Nanobody design against a bacterial integrase SAM-like N-terminal domain-containing protein

Target sequence: MNNLTDREINEAKKRTKYIYPDNISHEHNDCIKIAYEWLDAQKKNKSQTTKRFMLKHYIQEWSGKYISTSDVEVAATLHPEINGQYPFYNISSRLTEPSVSRLENIGEPEHSNTNRNKHKSEIYKLHE

Starting nanobody: QVQLQESGGGLVQAGGSLRLSCAASGRTGLIAANGWYRQAPGKERELVATIFYNGATKYADSVRGRFTIARDNAKNTVYLQMNSLNPEDTAVYYCNANTLDPEDDDLYEYWGQGTQVTVSS

Computed backbone of the complex, before any changes:
């Protein structure tokens, strides 16, 4: 279990090369923790994928929480096995559906929506 | 909207070289990746090379070491240098761009019209 601290997250924000440097958006560090857990569940490849994933949308639907592009970028910066730049990371095109148990120790980000009703397991080829 | 214009295709002898160009115009926004794809008659289109916004590159195994993708940001142009060509490289070559829209965080894909490359024995 990865217990990212606020200090680690806030330091990662400083070294993140945001794809939209003039439009950085972080609502709560728990959003970054959620994105981290989704990314951690994925198999890592040697090189960036060329597959066009709706990356932040997949994470939002899985978790039921709002997740920004900036949140995903910091989470990717924190992960020791992830390379690349949003939305093209070195994750397998055979996506792994993360267990919802990964969310049990992450607090509630400020809202709040029920995007889990839009979650579609069929986009995943593997399941935890 | 983005428009992509390919040039540089043609007929070349085996062992020769060609350089393809792809100029982007219009409201390009952020181009997260540029790519070259090819399609030979009767075959599916396949990825040849990609260059990402951060400068990383990716190549199909069949062209690794022979082809080089590069980007000139000042001209908004992507190049494919093709060396040591063989007849199996004969195909229509398409350039591609994937753009990110900061307003909706969606990825939009654009294609050129294609340029013919023919490699004779």
């Amino acid at each position: 279990m990865n217990n990212l601290t606020d200090r680690e997250i806030n330091e990662a924000k400083k070294r993140t090369k945001y794809i939209y440097p003039d439009n950085i958006s972080h609502e709560h560090n728990d959003c970054i923790k959620i994105a981290y857990e989704w990314l951690d569940a994925q198999k890592k490849n040697k090189s960036q994928t060329t597959k066009r994933f709706m990356l932040k949308h997949y994470i939002q639907e899985w978790s039921g929480k709002y997740i920004s592009t900036s949140d995903v970028e910091v989470a990717a910066t924190l992960h020791p096995e992830i390379n690349g730049q949003y939305p093209f990371y070195n994750i397998s095109s055979r996506l792994t559906e993360p267990s919802v148990s990964r969310l049990e120790n992450i607090g509630e980000p400020e809202h709040s929506n029920t995007n889990r009703n839009k979650h579609k397991s069929e986009i995943y080829k593997l399941h935890e | 909207q983005v428009q992509l214009q390919e040039s540089g295709g043609g007929l070349v002898q085996a062992g020769g070289s060609l350089r393809l160009s792809c100029a982007a115009s219009g409201r390009t926004g952020l181009i997260a990746a540029n790519g070259w794809y090819r399609q030979a008659p009767g075959k599916e289109r396949e990825l040849v090379a990609t260059i990402f916004y951060n400068g990383a590159t990716k190549y199909a195994d069949s062209v690794r070491g022979r082809f080089t993708i590069a980007r000139d940001n000042a001209k908004n142009t992507v190049y494919l240098q093709m060396n040591s060509l063989n007849p199996e490289d004969t195909a229509v070559y398409y350039c591609n761009a994937n753009t990110l829209d900061p307003e909706d965080d969606d990825l939009y894909e654009y294609w050129g019209q294609g340029t013919q490359v023919t490699v004779s024995s």

The site on the target is mostly loop, taking in I19 to N23, S47 to M54 and G84 to F88, with helical residues K56, H57 and T69. All structures and binding outcomes here come from computation, and none is measured. Numbering runs sequentially along each chain, without an antibody scheme. Each design makes replacements in the nanobody and is compared with the parent, the best design up to that point.

D105L/L107F is predicted to bind more weakly than the starting nanobody. In the parent's CDR3, D105 hydrogen bonds to target T69 and lies against K56, while L107 contacts target R52, P87 and F88. The variant has no reliable pose. Losing the polar group or crowding the leucine's space could each be responsible.

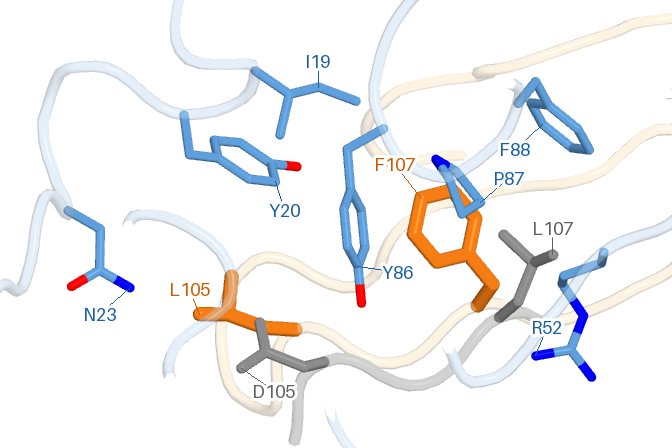
D105L/L107F near target Y20, R52, P87 and F88, with old side chains gray, new ones orange and target residues blue. Throughout, dashed lines are the polar contacts of just the one model drawn; the text goes by what most predictions agree on, which may be fewer bonds.

With Y53F/D104K, predicted binding is about the same. Removing the hydroxyl at CDR2 position 53 keeps the contact with target Q85 and adds I19. Position 104 only grazes target H57 with either charge, which may explain why the reversal is tolerated. The parent stays.

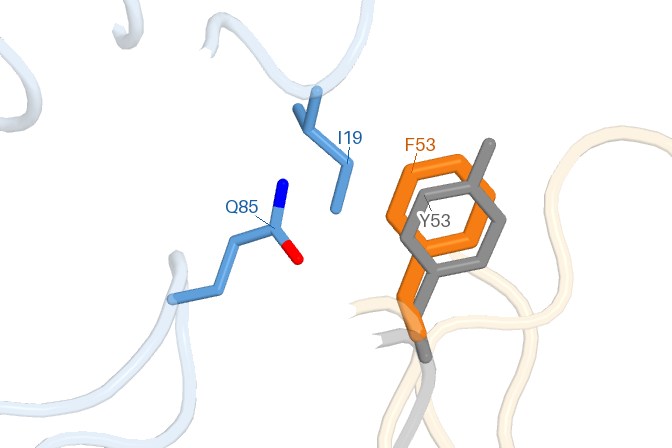
Y53F beside target I19 and Q85.

N98E/E109W makes the modelled interface deteriorate sharply, leaving no dependable pose. Both CDR3 residues originally meet target R52, with N98 hydrogen bonding to it and also touching F88. An acid might seem suited to arginine, but this pair lengthens one side chain and trades an existing acid for a bulky ring.

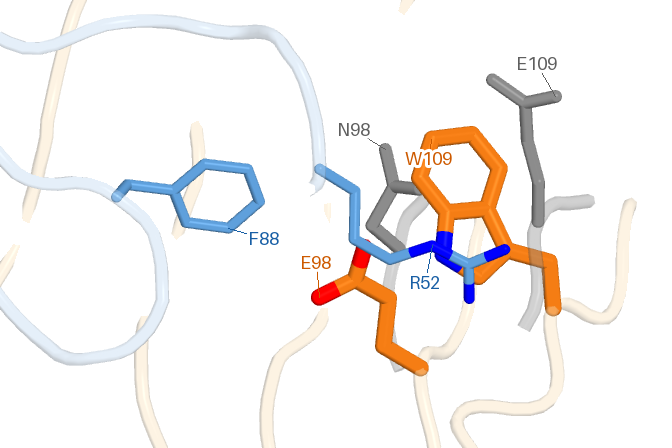
N98E/E109W with target R52 and F88.

F52N/D101P is predicted to bind much more weakly, and its placement is uncertain. The parent's F52, in CDR2, rests against target Q48, T50 and F88, whereas D101 hardly reaches target Y20. Losing the ring is a plausible cause, though proline could also distort CDR3.

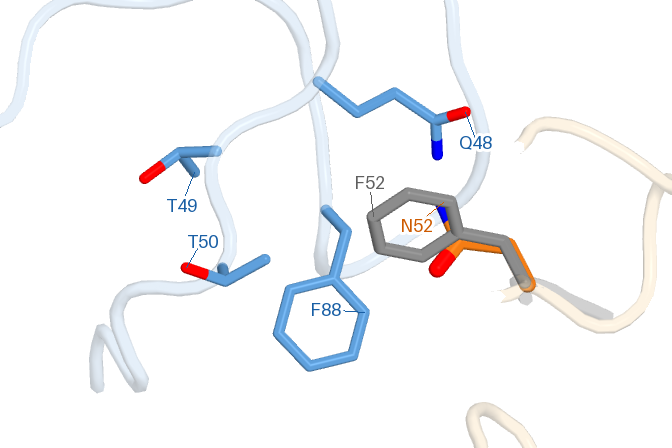
F52N, laid onto the parent's pose, with target Q48, T49, T50 and F88.

For F52L/D101E, the modelled interface deteriorates. Leucine keeps target Q48 and F88 but lets go of T50, and nanobody N98 loses F88. Since E101 remains marginal, the likelier explanation is that leucine fills the ring's space incompletely.

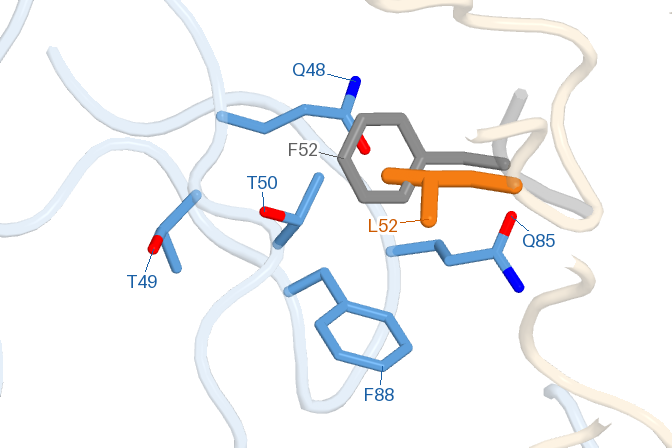
F52L among target Q48, T50, Q85 and F88.

K58E/D106Y leaves predicted binding essentially unchanged. CDR2 position 58 still hydrogen bonds to target Q48, while Y106 exchanges a hydrogen bond to target H57 for packing against M54. Nanobody L100 and E109 lose contact with target P87 and R52, respectively. Gains and losses may cancel, and neither replacement is kept.

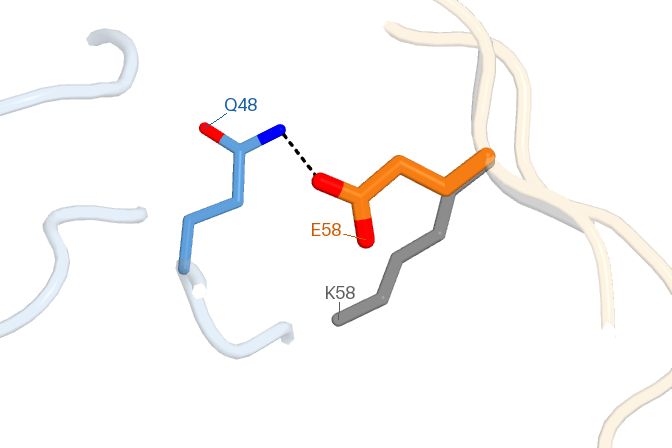
K58E at target Q48, with the old nanobody laid onto the new pose.

Y53L/D101R is predicted to bind more tightly and becomes the parent. L53 touches target Q85 as tyrosine did, R101 only brushes target Y20, and nanobody L100 actually loses target I19, Y20 and P87. The contacts do not explain the gain, and neither replacement can be credited alone.

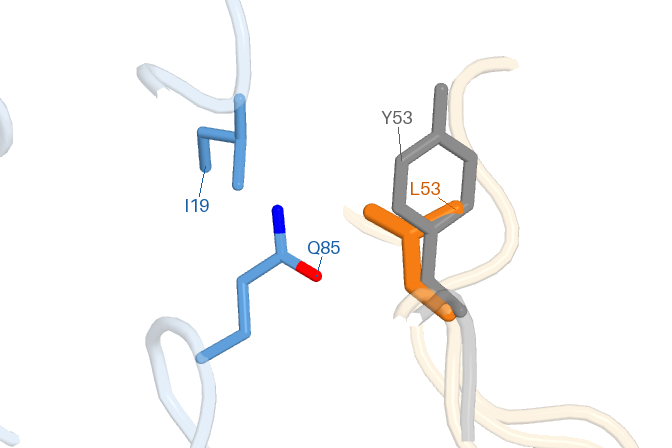
Y53L beside target I19 and Q85.

With K58S/L100T, the modelled interface deteriorates greatly and no trustworthy pose emerges. Serine is probably too short to reproduce the lysine's hydrogen bond to the target Q48 backbone. In CDR3, threonine offers less nonpolar surface than the leucine lying against target Y86.

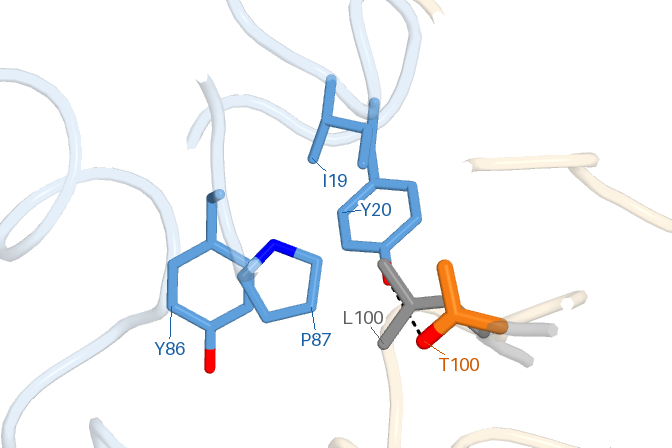
L100T with target I19, Y20, Y86 and P87.

L100V/Y108M is predicted to bind more weakly. V100 leaves target Y86 for I19 and P87 and makes a backbone hydrogen bond to Y20, while M108 lacks even the tyrosine's faint contact with target R52. Nanobody D106 loses its bond to target H57, suggesting that the cost may spread along CDR3.

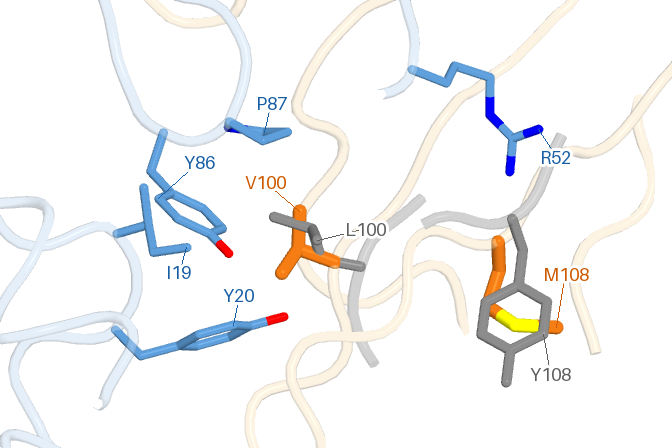
L100V/Y108M with target I19, Y20, R52, Y86 and P87.

F52I/L100W brings a large deterioration in the modelled interface. I52 holds target F88 but swaps Q48 for T50, and W100 leaves target Y86 for I19, Y20 and T69. Nanobody A32, L53 and K58 lose their links to target F88, Q85 and Q48, respectively, so the new shapes may displace the other loops.

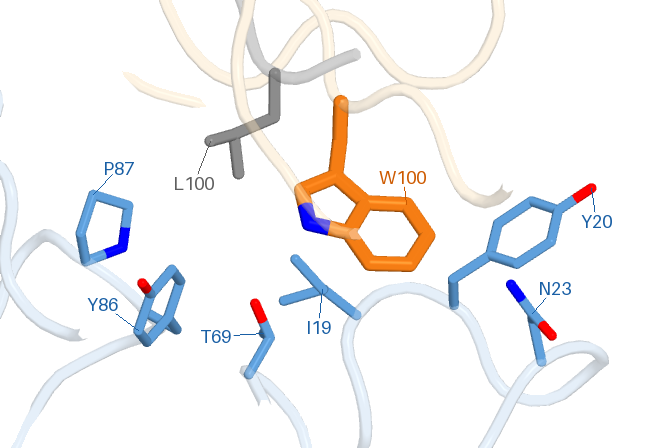
L100W among target I19, Y20, T69 and Y86.

Predicted binding of F52E/N54Y is far weaker, with no credible pose. Glutamate puts a charge where the phenylalanine met target F88. Tyrosine adds bulk at CDR2 position 54, where asparagine sits against target Q85 with a backbone hydrogen bond. Either could upset the fit.

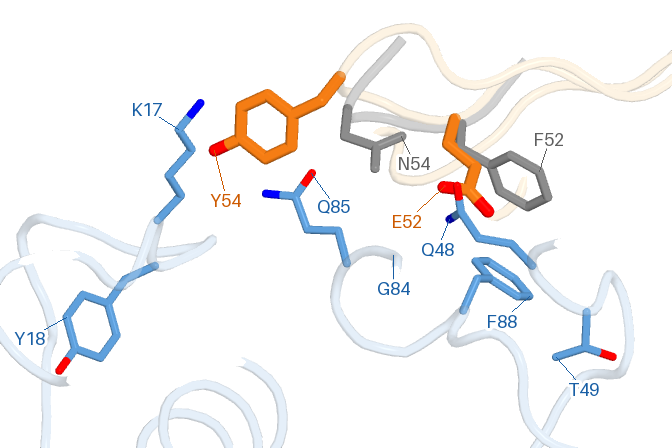
F52E/N54Y, laid onto the parent's pose, near target Q48, G84, Q85 and F88.

L100Y/P102F is predicted to bind much more weakly. Y100 spreads over target I19, Y20, Y86 and P87, and F102 adds target N23 to the proline's contact with Y20. However, nanobody N54 loses target Q85 and L30 loses Y20. The larger rings seem to gain local contact at the expense of CDR1 and CDR2.

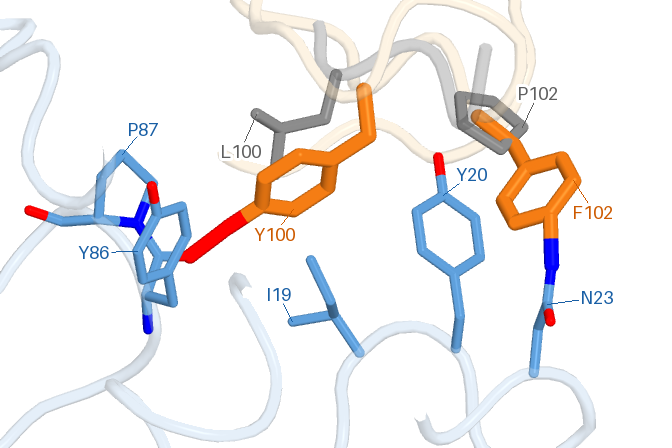
L100Y/P102F against target I19, Y20, N23, Y86 and P87.

The L30W/F52S interface deteriorates severely in the model, and its pose is unresolved. Tryptophan may be too large where CDR1 residue L30 meets target I19 and Y20. Serine also removes the ring that lay against target Q48 and F88.

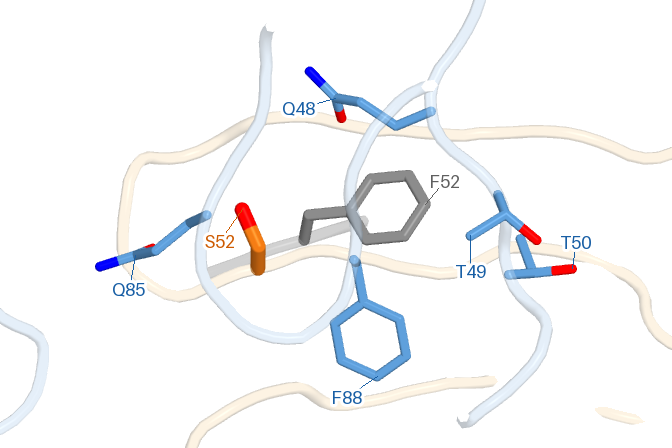
F52S with target Q48, T49, T50 and F88.

A33L/N98F is predicted to bind far more weakly. L33, in CDR1, keeps target F88 and adds T50. F98 still touches target R52 and F88 but cannot make the asparagine's side-chain hydrogen bond, and nanobody E109 loses R52. Enlarging both residues may overfill the space around F88.

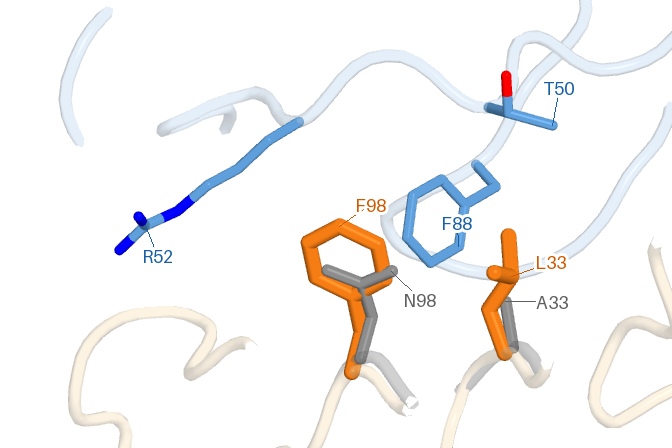
A33L/N98F around target T50, R52 and F88.

With L30I/F52G, predicted binding is much weaker and the pose is uncertain. Isoleucine is a modest change of shape beside target I19 and Y20, whereas glycine deletes the side chain facing target F88. Position 52 is the stronger suspect, though it is never changed alone.

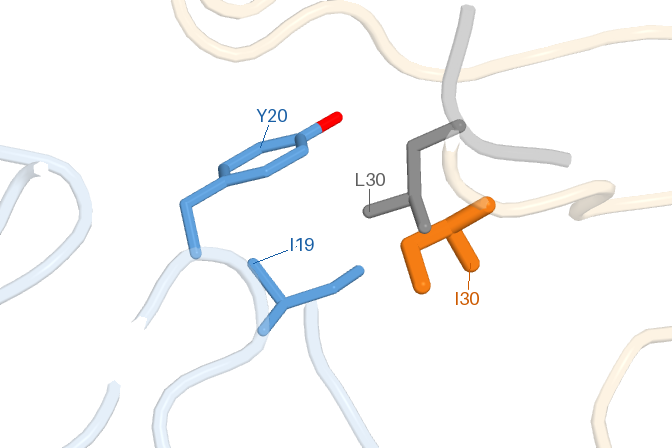
L30I beside target I19 and Y20.

L53M/R101Q makes little difference to the modelled interface, and the parent is retained. M53 keeps target Q85 and reaches I19, while Q101 gains a backbone hydrogen bond to target Y20. Both positions appear tolerant, and the extra contacts bring no clear benefit.

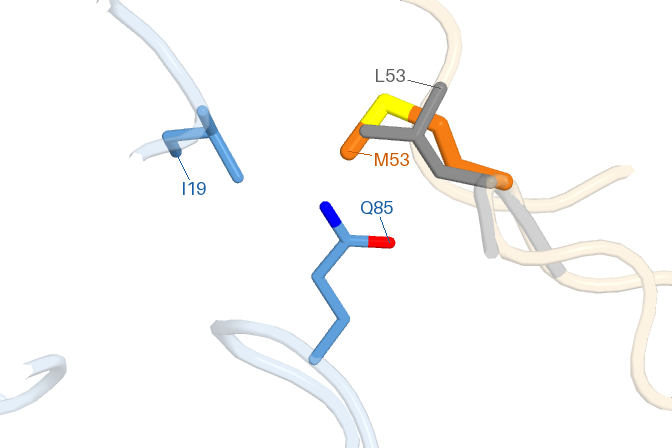
L53M beside target I19 and Q85.

For L107N/E109G, the modelled interface deteriorates markedly. N107 adds hydrogen bonds to target R52 and the F53 backbone but gives up the leucine's packing on P87 and F88. G109 all but loses target R52, and nanobody N98 no longer hydrogen bonds to it. The new bonds apparently cannot offset the lost nonpolar cover and acidic side chain.

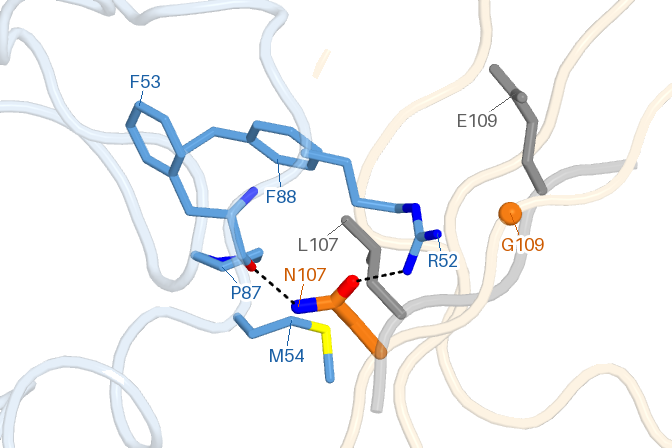
L107N/E109G with target R52, F53, P87 and F88.

P102R/D106Y is predicted to bind more tightly and is carried forward. R102 stays against target Y20 and adds a salt bridge to D22, while Y106 trades the hydrogen bond to target H57 for packing on M54 and H57. Nanobody D104 gains a backbone bond to H57, although N98 and L107 lose their hydrogen bonds to target R52. D106Y gave no net gain alongside K58E, which hints that the salt bridge matters, but the parents differ and neither effect is isolated.

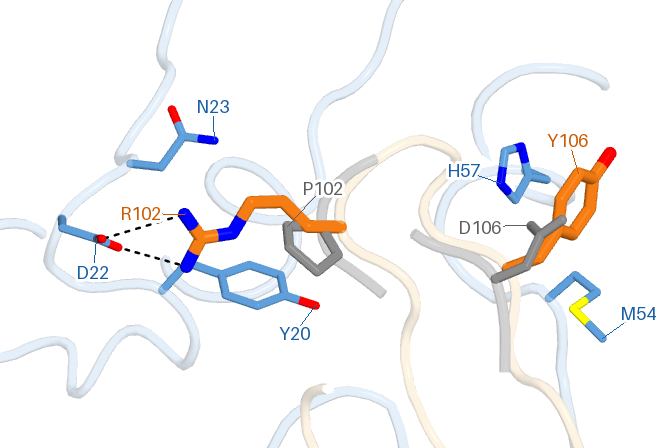
P102R/D106Y with target Y20, D22, M54 and H57.

The best design overall is Y53L/D101R/P102R/D106Y. It has a confidently modelled interface and is predicted to bind far more tightly than the starting nanobody.

Final sequence: QVQLQESGGGLVQAGGSLRLSCAASGRTGLIAANGWYRQAPGKERELVATIFLNGATKYADSVRGRFTIARDNAKNTVYLQMNSLNPEDTAVYYCNANTLRREDDYLYEYWGQGTQVTVSS

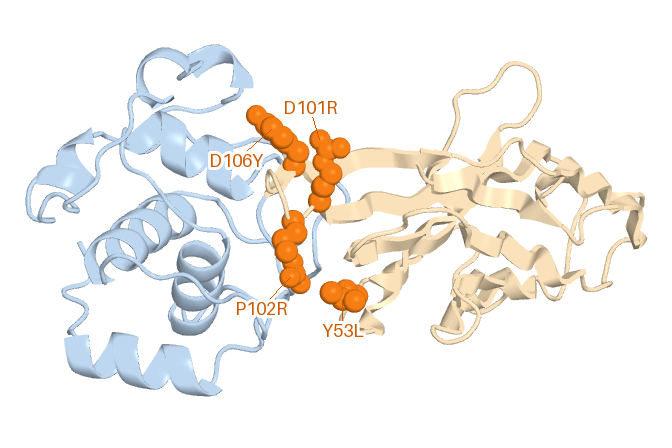
The final complex, with the target pale blue, the nanobody pale orange and side chains changed from the start as orange spheres.

The predictions favor a close nonpolar fit around target F88, supplied by small A32 and A33, aromatic F52 and aliphatic L107, with compact, polar N98 alongside. They also favor leucine at nanobody position 100 against target Y86 and P87, and at position 30 against I19 and Y20. Since replacements come in pairs, all these preferences are inferences.

Around that core, the favored design matches the target's charges, with nanobody R102 facing D22, D105 facing K56 and E109 facing R52. Nanobody Y106 covers target M54 and H57, while N54 and K58 hydrogen bond to target Q85 and Q48. Positions 53, 101 and 104 appear more permissive. The predictions argue against removing the ring at 52, shrinking or enlarging L100, adding bulk at 33 and 98 together, and trading nonpolar packing at 107 for hydrogen bonds.